Interviewer: The site is an exposed strand edge, with backbone groups seeking hydrogen bonds, beside a sheet face of methionines, threonines and a phenylalanine, rimmed with charges. How can a 94-residue minibinder satisfy all of that? The target is a DUF4286 family protein from Bacteroidales.

Target sequence: MVVNTTFHVEQSIEQEFIDWIRSDYISEAVTKAHLHTPLFMRILTPMEGGTGYAVQLQAQSKAHVEEWLEAIQPRLLSAMAQKWGKKVMFFTTVMEKVK

Starting binder: MRVLVRIDANGESVSLEIDLDGDPEENREEIYNKAEEVFRKAAIKYVRRFIDDDDDDDSEEEARRLIKLFHELFEVVIEIIVYVISSFSDLDFQ

Co-folded model of the target and the binder:
């Protein structure tokens, strides 16, 4: 299973966002949600007012994905929203092969 | 091969199943239409949350700016979905 979260980040907070993704977001995804194979990517398509980023994670089971989406990611995203407000927005996608 | 796609934003969610053996352009259009539904609802929720907190200026102009940014993000998200599900065929080839 693949879980991808795509972010738009305003230029004023971009470096702080990058540092937080590396130090907190990915660390908790791997250690607490048991997700693996993290990819942190900058999106080269130009976007107004900021830069796009994607964090892609893999899961061995649906249970790990549900723990991430229902418990761990919401806390991280809430902390992000408290810190940066409307300067960051995101979209989460889960993709699974059906057979 | 079939792939289940779930799209989540701001408490809005939709799921769809894509047949990778089908027409790629029809698959892209179906993903776009379903994701647009989530996008519209999520954008409204996002704007209402932050405009109320930051409305000491031109609230209508800020709302349009935020909706435009959501649309740009939506377009990128569609491209990422199509790219990722296309790569599942390579993973299955093993």

Designer: The binder's first strand pairs with the target's edge from Thr92 to Val98. Its second helix covers the sheet face, and its first helix reaches the target loop around Lys86. Every structure and binding effect here is computed, not measured.

Interviewer: Binder Val5, in the first strand, rests against target Met95. Does Val5Trp reduce affinity?

Designer: Yes, predicted affinity falls sharply, and no bound arrangement is placed with confidence. The indole is probably too large for the space beside the paired strands.

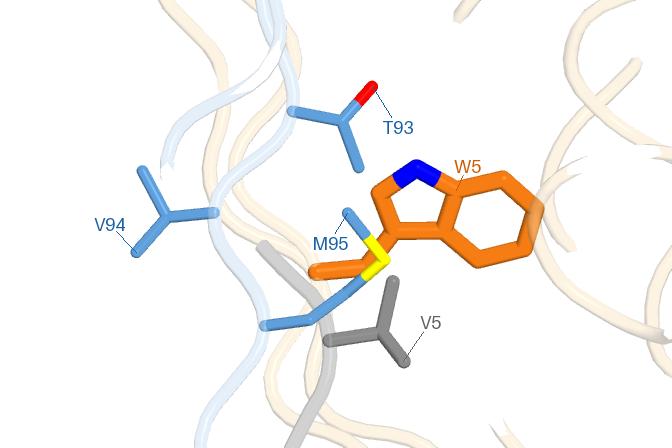
Val5Trp overlaid on the earlier design's pose, with the old side chain gray, the new one orange, and target Thr93, Val94 and Met95 blue. Throughout, dashed lines are the polar contacts of just the one model drawn; the discussion ignores those that don't recur across predictions.

Interviewer: Binder Glu17, in the second strand, grazes target Val98, while Val77, in the second helix, contacts target Thr6 and Phe91. Is Glu17Thr with Val77Ala a gain or a loss?

Designer: A large predicted loss, leaving the binder's placement uncertain. Alanine may open a cavity over the sheet, though this variant cannot separate the two substitutions.

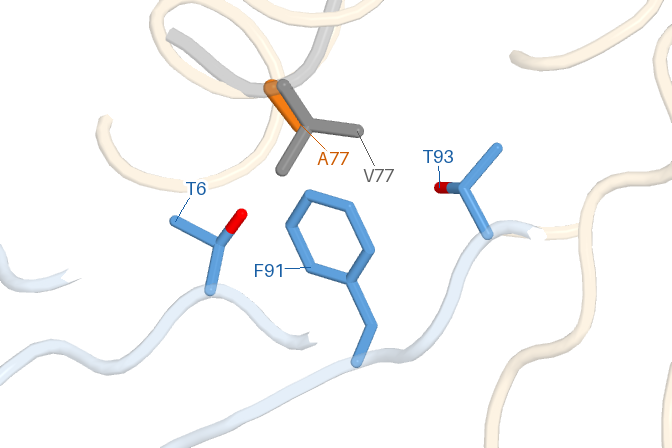
Val77Ala with target Thr6, Phe91 and Thr93.

Interviewer: Binder Phe50, in the first helix, lies against target Gly85 and Lys86. Tell me plainly whether Phe50Tyr helps or harms.

Designer: It helps in the prediction, and becomes the current lead. Tyrosine keeps both contacts, while binder Leu66 now meets target Met89 and binder Phe74 meets target Phe91. A hydroxylated ring may suit this polar loop, although no new hydrogen bond appears.

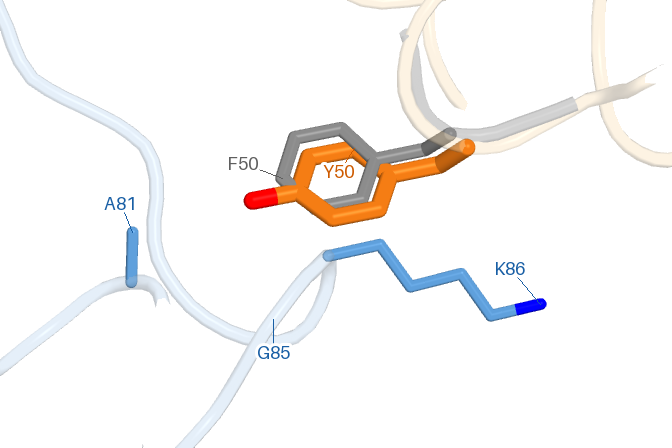
Phe50Tyr with target Ala81, Gly85 and Lys86.

Interviewer: Binder Ile81, in the second helix, touches target Thr93 and Met95. Does Ile81Met raise, lower or preserve binding?

Designer: It lowers predicted binding greatly. Methionine reaches the same partners, so the contacts don't explain it. Perhaps the stiffer, branched isoleucine fits more snugly.

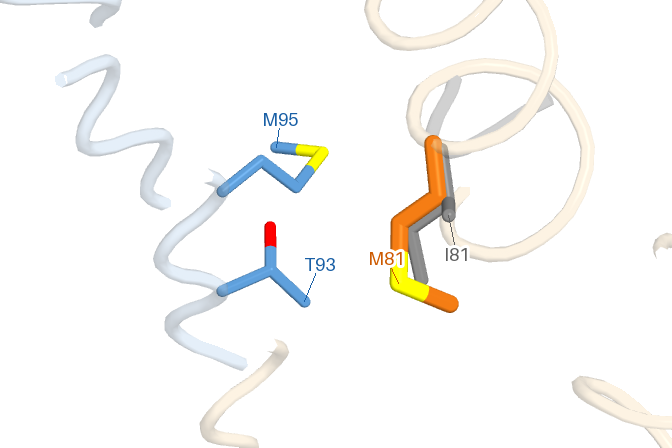
Ile81Met with target Thr93 and Met95.

Interviewer: Binder Arg6 pairs its backbone with target Val94. What consequence does Arg6Lys have?

Designer: Modelled binding becomes weaker, although the backbone bond survives. Arginine forms a salt bridge with target Glu66 in the starting design, so its reach might matter, but that bridge isn't evident in the current lead.

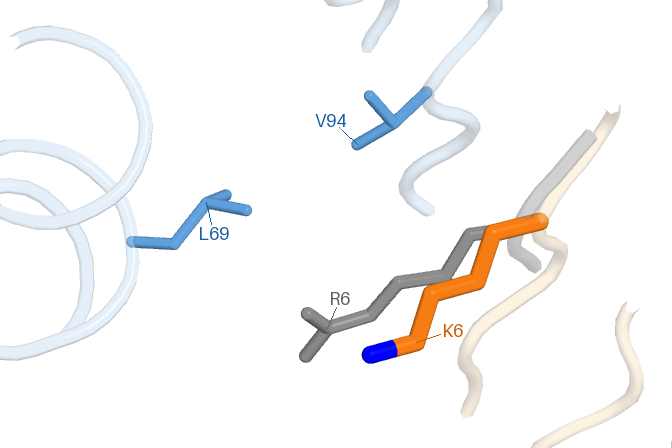
Arg6Lys with target Leu69 and Val94.

Interviewer: Binder Leu4 shares a backbone hydrogen bond with target Glu96. Which binds more tightly, Leu4Tyr or the current lead?

Designer: Neither; they look equivalent in the prediction, so leucine stays. Tyrosine keeps the bond and leans on target Glu96, while binder Arg2 loses its packing against target Val98. The changes may offset each other.

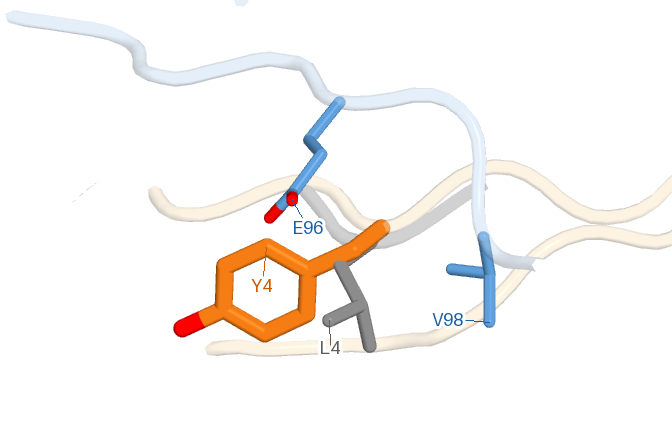
Leu4Tyr with target Glu96 and Val98.

Interviewer: Binder Arg2, early in the first strand, both touches target Val98 and bonds to its backbone. Does Arg2Leu reduce affinity?

Designer: No, predicted affinity seems steady, and arginine is retained. Leucine makes both interactions, suggesting that neither needs a positive charge.

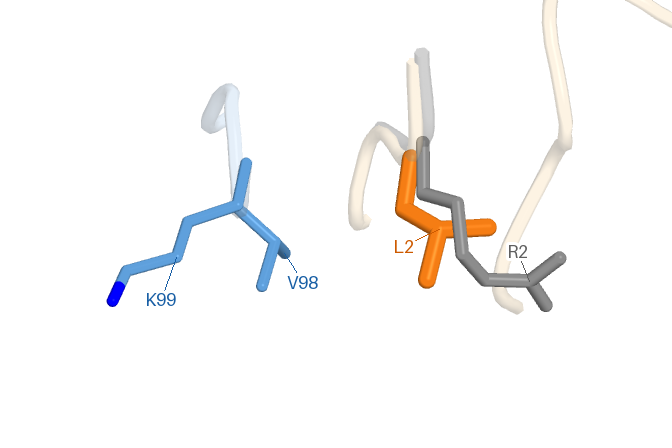
Arg2Leu with target Val98 and Lys99.

Interviewer: Binder Ile7, in the first strand, brushes target Phe91, Thr92 and Thr93. Binder Phe88, in the second helix, nestles among target Val2, Met95, Glu96 and Lys97. Is Ile7Met with Phe88Tyr a gain or a loss?

Designer: A heavy computed loss. Methionine only skims target Thr92 and Thr93, and tyrosine trades the ring's broad packing for a hydrogen bond to the backbone of target Met95. Satisfying the hydroxyl may displace the ring, but either substitution could be responsible.

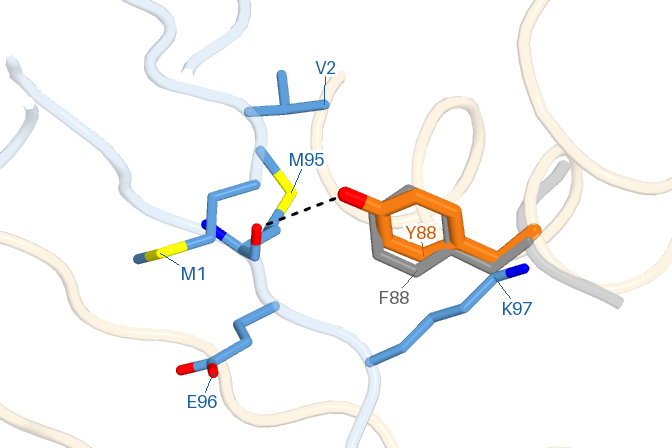
Phe88Tyr with target Met1, Val2, Met95, Glu96 and Lys97.

Interviewer: In the binder's second helix, Leu69 contacts target His8, Glu48 and Met89, while Ser87 has no consistent partner. Does Leu69Ile with Ser87Arg help or harm?

Designer: It helps predicted binding, and both join the current lead. Isoleucine keeps the same neighbours, and arginine finds no lasting contact. Binder Lys68 and Glu72 gain packing against target Glu48 and Met47 respectively, while binder Tyr46 loses its bond to target Val88 and binder Val76 leaves target Thr45. The helix may settle differently, but neither substitution can take sole credit.

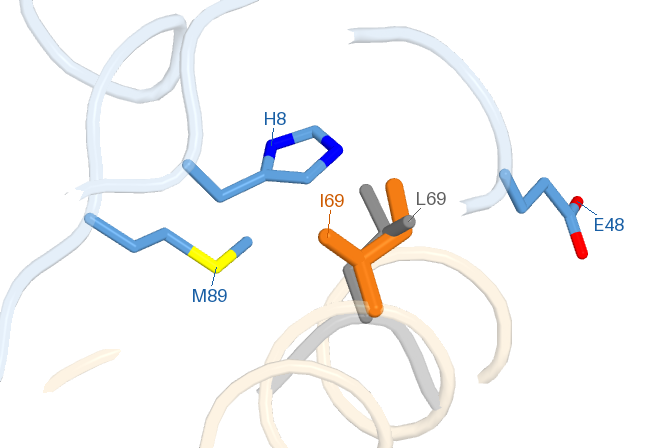
Leu69Ile with target His8, Glu48 and Met89.

Interviewer: In the binder's first strand, Leu4 pairs with target Glu96 and Ala9 touches target Phe91. Does Leu4Lys with Ala9Phe raise, lower or preserve binding?

Designer: It lowers modelled binding severely. Lysine keeps the backbone bond, and phenylalanine reaches target Phe90 and Phe91. However, binder Phe39 and Phe70 lose target Phe91, and binder Leu73 loses target Phe7. The new ring may crowd out existing packing.

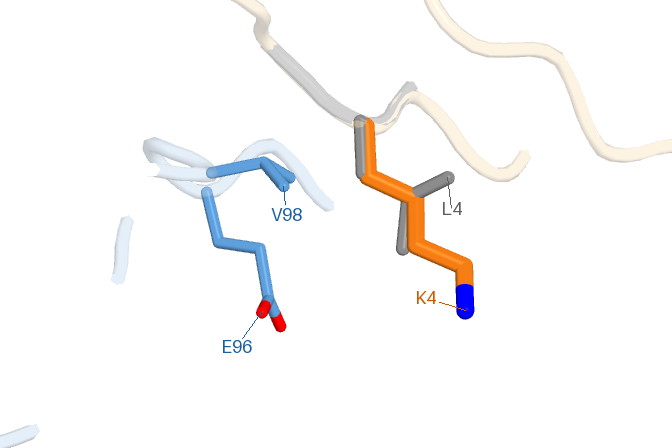
Leu4Lys with target Glu96 and Val98.

Interviewer: Binder Glu62, in the second helix, forms a salt bridge with target Lys86, and binder Phe93, in the tail, has no regular contact. What follows from Glu62Arg with Phe93Ile?

Designer: Predicted binding becomes much weaker. Neither new residue holds on to the target. Binder Arg65 gains a bridge to target Glu48, among other shifts, but helix contacts with target Phe7, Phe90 and Phe91 are lost. Reversing a charge beside lysine is the likelier cause, though it isn't isolated.

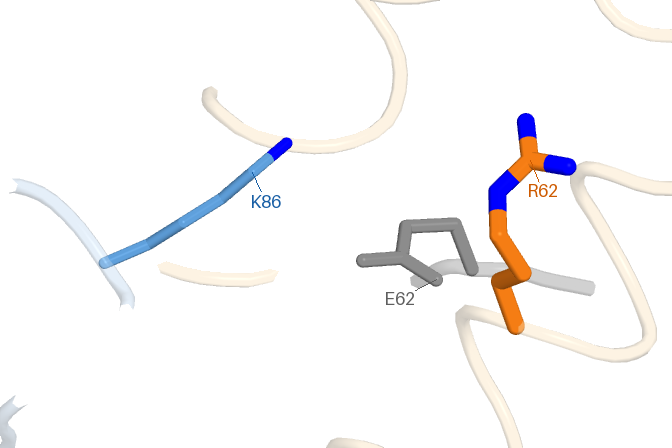
Glu62Arg with target Lys86.

Interviewer: Take Ala9Phe alone, where the binder's methyl group meets target Phe91. Which binds more tightly, this variant or the current lead?

Designer: The current lead, by a wide predicted margin. The ring still touches target Phe91; binder Leu73 again loses target Phe7, and binder Glu72 gains packing against target Glu48. This substitution is damaging without Leu4Lys, probably because space is tight.

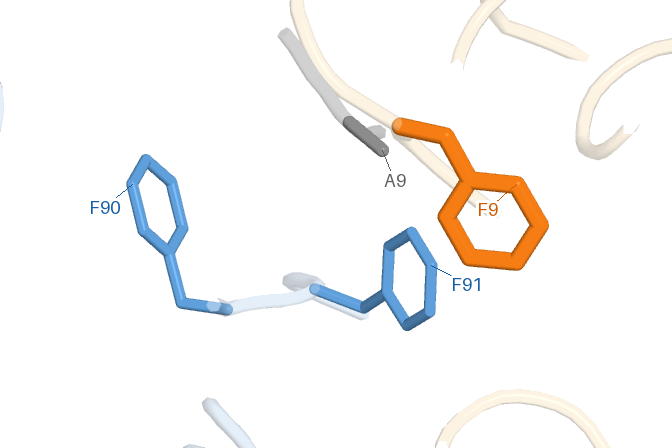
Ala9Phe with target Phe90 and Phe91.

Interviewer: Binder Arg2 and Leu4 pair with the backbone of target Val98 and Glu96. Does Arg2Tyr with Leu4Thr reduce affinity?

Designer: Yes, computed affinity drops steeply. Both bonds persist, and binder Tyr46 even regains its bond to target Val88, so the contacts offer no explanation. Tolerating one replacement evidently doesn't make these positions free to change together.

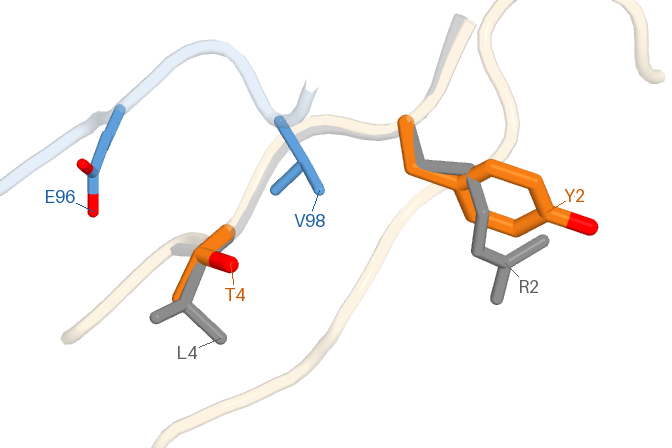
Arg2Tyr and Leu4Thr with target Glu96 and Val98.

Interviewer: The binder's terminal Met1 touches target Lys97. Binder Glu72, in the second helix, contacts target Met47 and bonds to the backbone of target Glu48, despite their like charges. Is Met1Phe with Glu72Ile a gain or a loss?

Designer: A major predicted loss, with no dependable bound structure. Isoleucine's side chain cannot form that hydrogen bond, which may matter, although the terminal change could contribute.

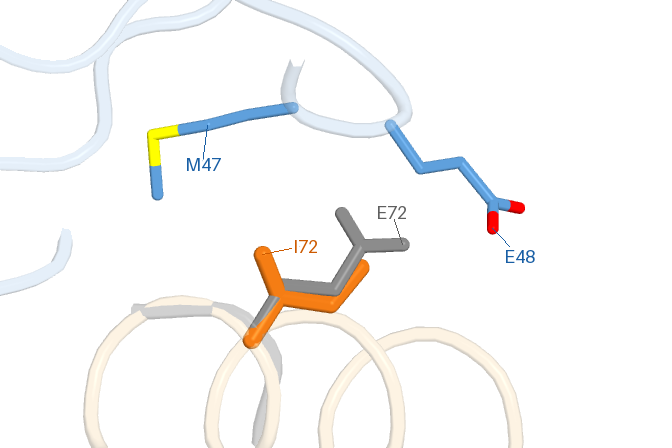
Glu72Ile with target Met47 and Glu48.

Interviewer: Return to binder Arg6, the backbone partner of target Val94. Does Arg6Leu help or harm?

Designer: It harms expected binding, even though leucine keeps the bond and adds packing against that valine. Since lysine also falls short, I infer that the guanidinium group or its reach offers something beyond charge alone.

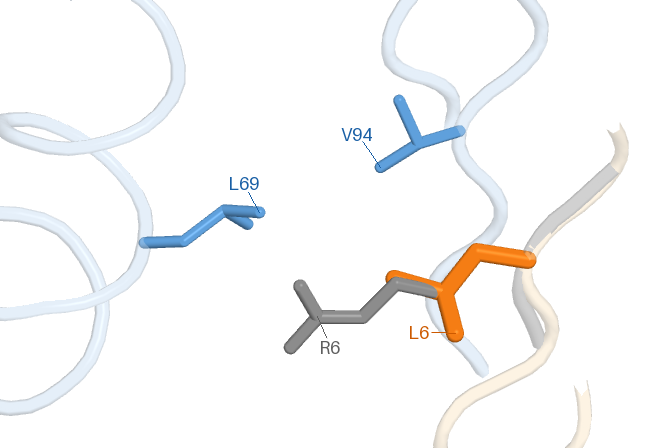
Arg6Leu with target Leu69 and Val94.

Interviewer: Binder Glu72 holds the target loop at Met47 and Glu48. Does Glu72Phe alone raise, lower or preserve binding?

Designer: It lowers predicted binding substantially. The ring rests on target Glu48 but loses the hydrogen bond and target Met47, which binder Val76 now touches. Helix contacts with target Phe7, Phe91 and Met95 also drop away. Glutamate's polar anchoring probably outweighs the nearby repulsion.

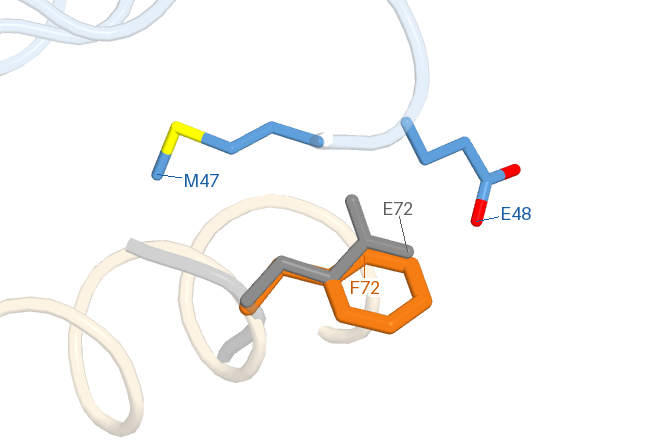
Glu72Phe with target Met47 and Glu48.

Interviewer: In the binder's first strand, Val3 lightly contacts target Glu96 and Val98, and Leu4 pairs with that glutamate's backbone. What consequence does Val3Phe with Leu4Arg have?

Designer: Modelled binding becomes weaker. Phenylalanine meets target Glu96 and Lys97, while arginine keeps the backbone bond, adds a salt bridge to target Glu96 and touches target Val98. Yet binder Ile85 and Phe88 lose target Met95, and binder Phe39 loses target Phe91. Gains at the rim may come at the expense of central packing.

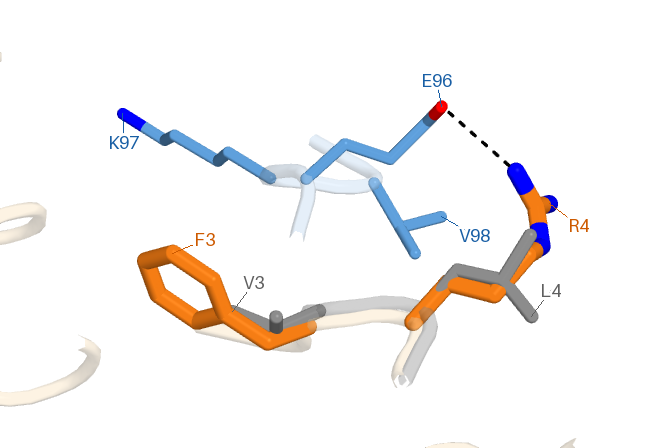
Leu4Arg and Val3Phe with target Glu96, Lys97 and Val98.

Interviewer: In the binder's second helix, Lys68 lies against target Glu48 in a salt bridge, and Val84 touches target Val2 and Met95. Which binds more tightly, Lys68Arg with Val84Ile or the current lead?

Designer: The variant, according to the prediction, so both substitutions are kept. Arginine retains the bridge without the packing, and isoleucine adds target Asn4 to valine's partners, though binder Ile81 loses target Met95. The extra carbon may fill spare room, but arginine could contribute too.

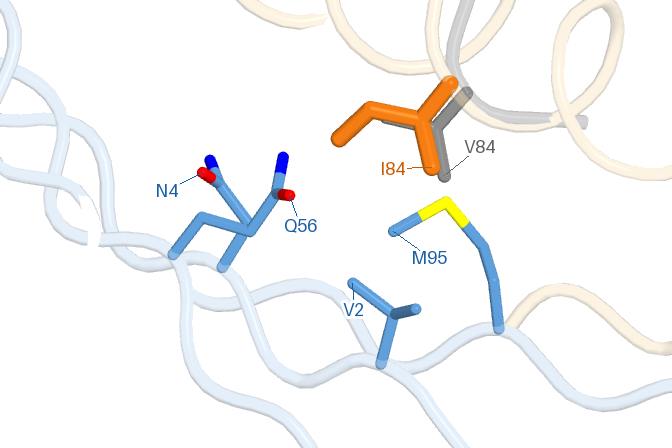
Val84Ile with target Val2, Asn4, Gln56 and Met95.

Interviewer: Which design is best overall?

Designer: The one carrying Phe50Tyr, Lys68Arg, Leu69Ile, Val84Ile and Ser87Arg. Its predicted binding is far better than the starting design's, and its interface is modelled with confidence.

Final binder: MRVLVRIDANGESVSLEIDLDGDPEENREEIYNKAEEVFRKAAIKYVRRYIDDDDDDDSEEEARRLIRIFHELFEVVIEIIVYIISRFSDLDFQ

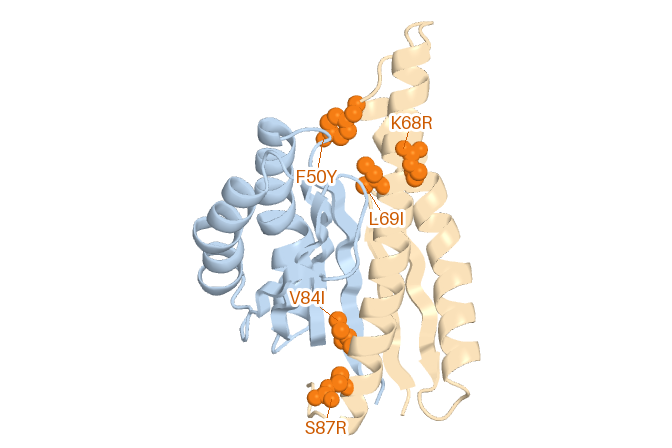
The whole final complex, with the target pale blue, the binder pale orange, and side chains that differ from the start as orange spheres.

Interviewer: What does this target want from a binder?

Designer: The predictions favor a strand that pairs through binder positions 2, 4, 6 and 8 with target Val98, Glu96, Val94 and Thr92. Arginine is preferred at binder position 6, and compact side chains at 5 and 9, where large rings fare badly.

Over the sheet, they favor a closely fitted hydrophobic helix. Binder Ile69, Leu73 and Val77 cover the patch formed by target Thr6, His8, Met89 and Phe91, while binder Ile81, Ile84 and Phe88 cover the one formed by target Val2, Thr93 and Met95. Shape seems to matter, since even methionine is a poor replacement for binder Ile81.

At the rim, they favor binder Tyr50 and an acidic Glu62 beside target Lys86, a positive charge at binder position 68 for target Glu48, and binder Glu72 bonded to that residue's backbone. They argue against making that glutamate hydrophobic and, less certainly because the substitutions come in pairs, against reversing binder Glu62, shrinking binder Val77 or adding a hydroxyl to binder Phe88. Above all, they favor modest changes that keep the broad packing around target Phe91 and Met95.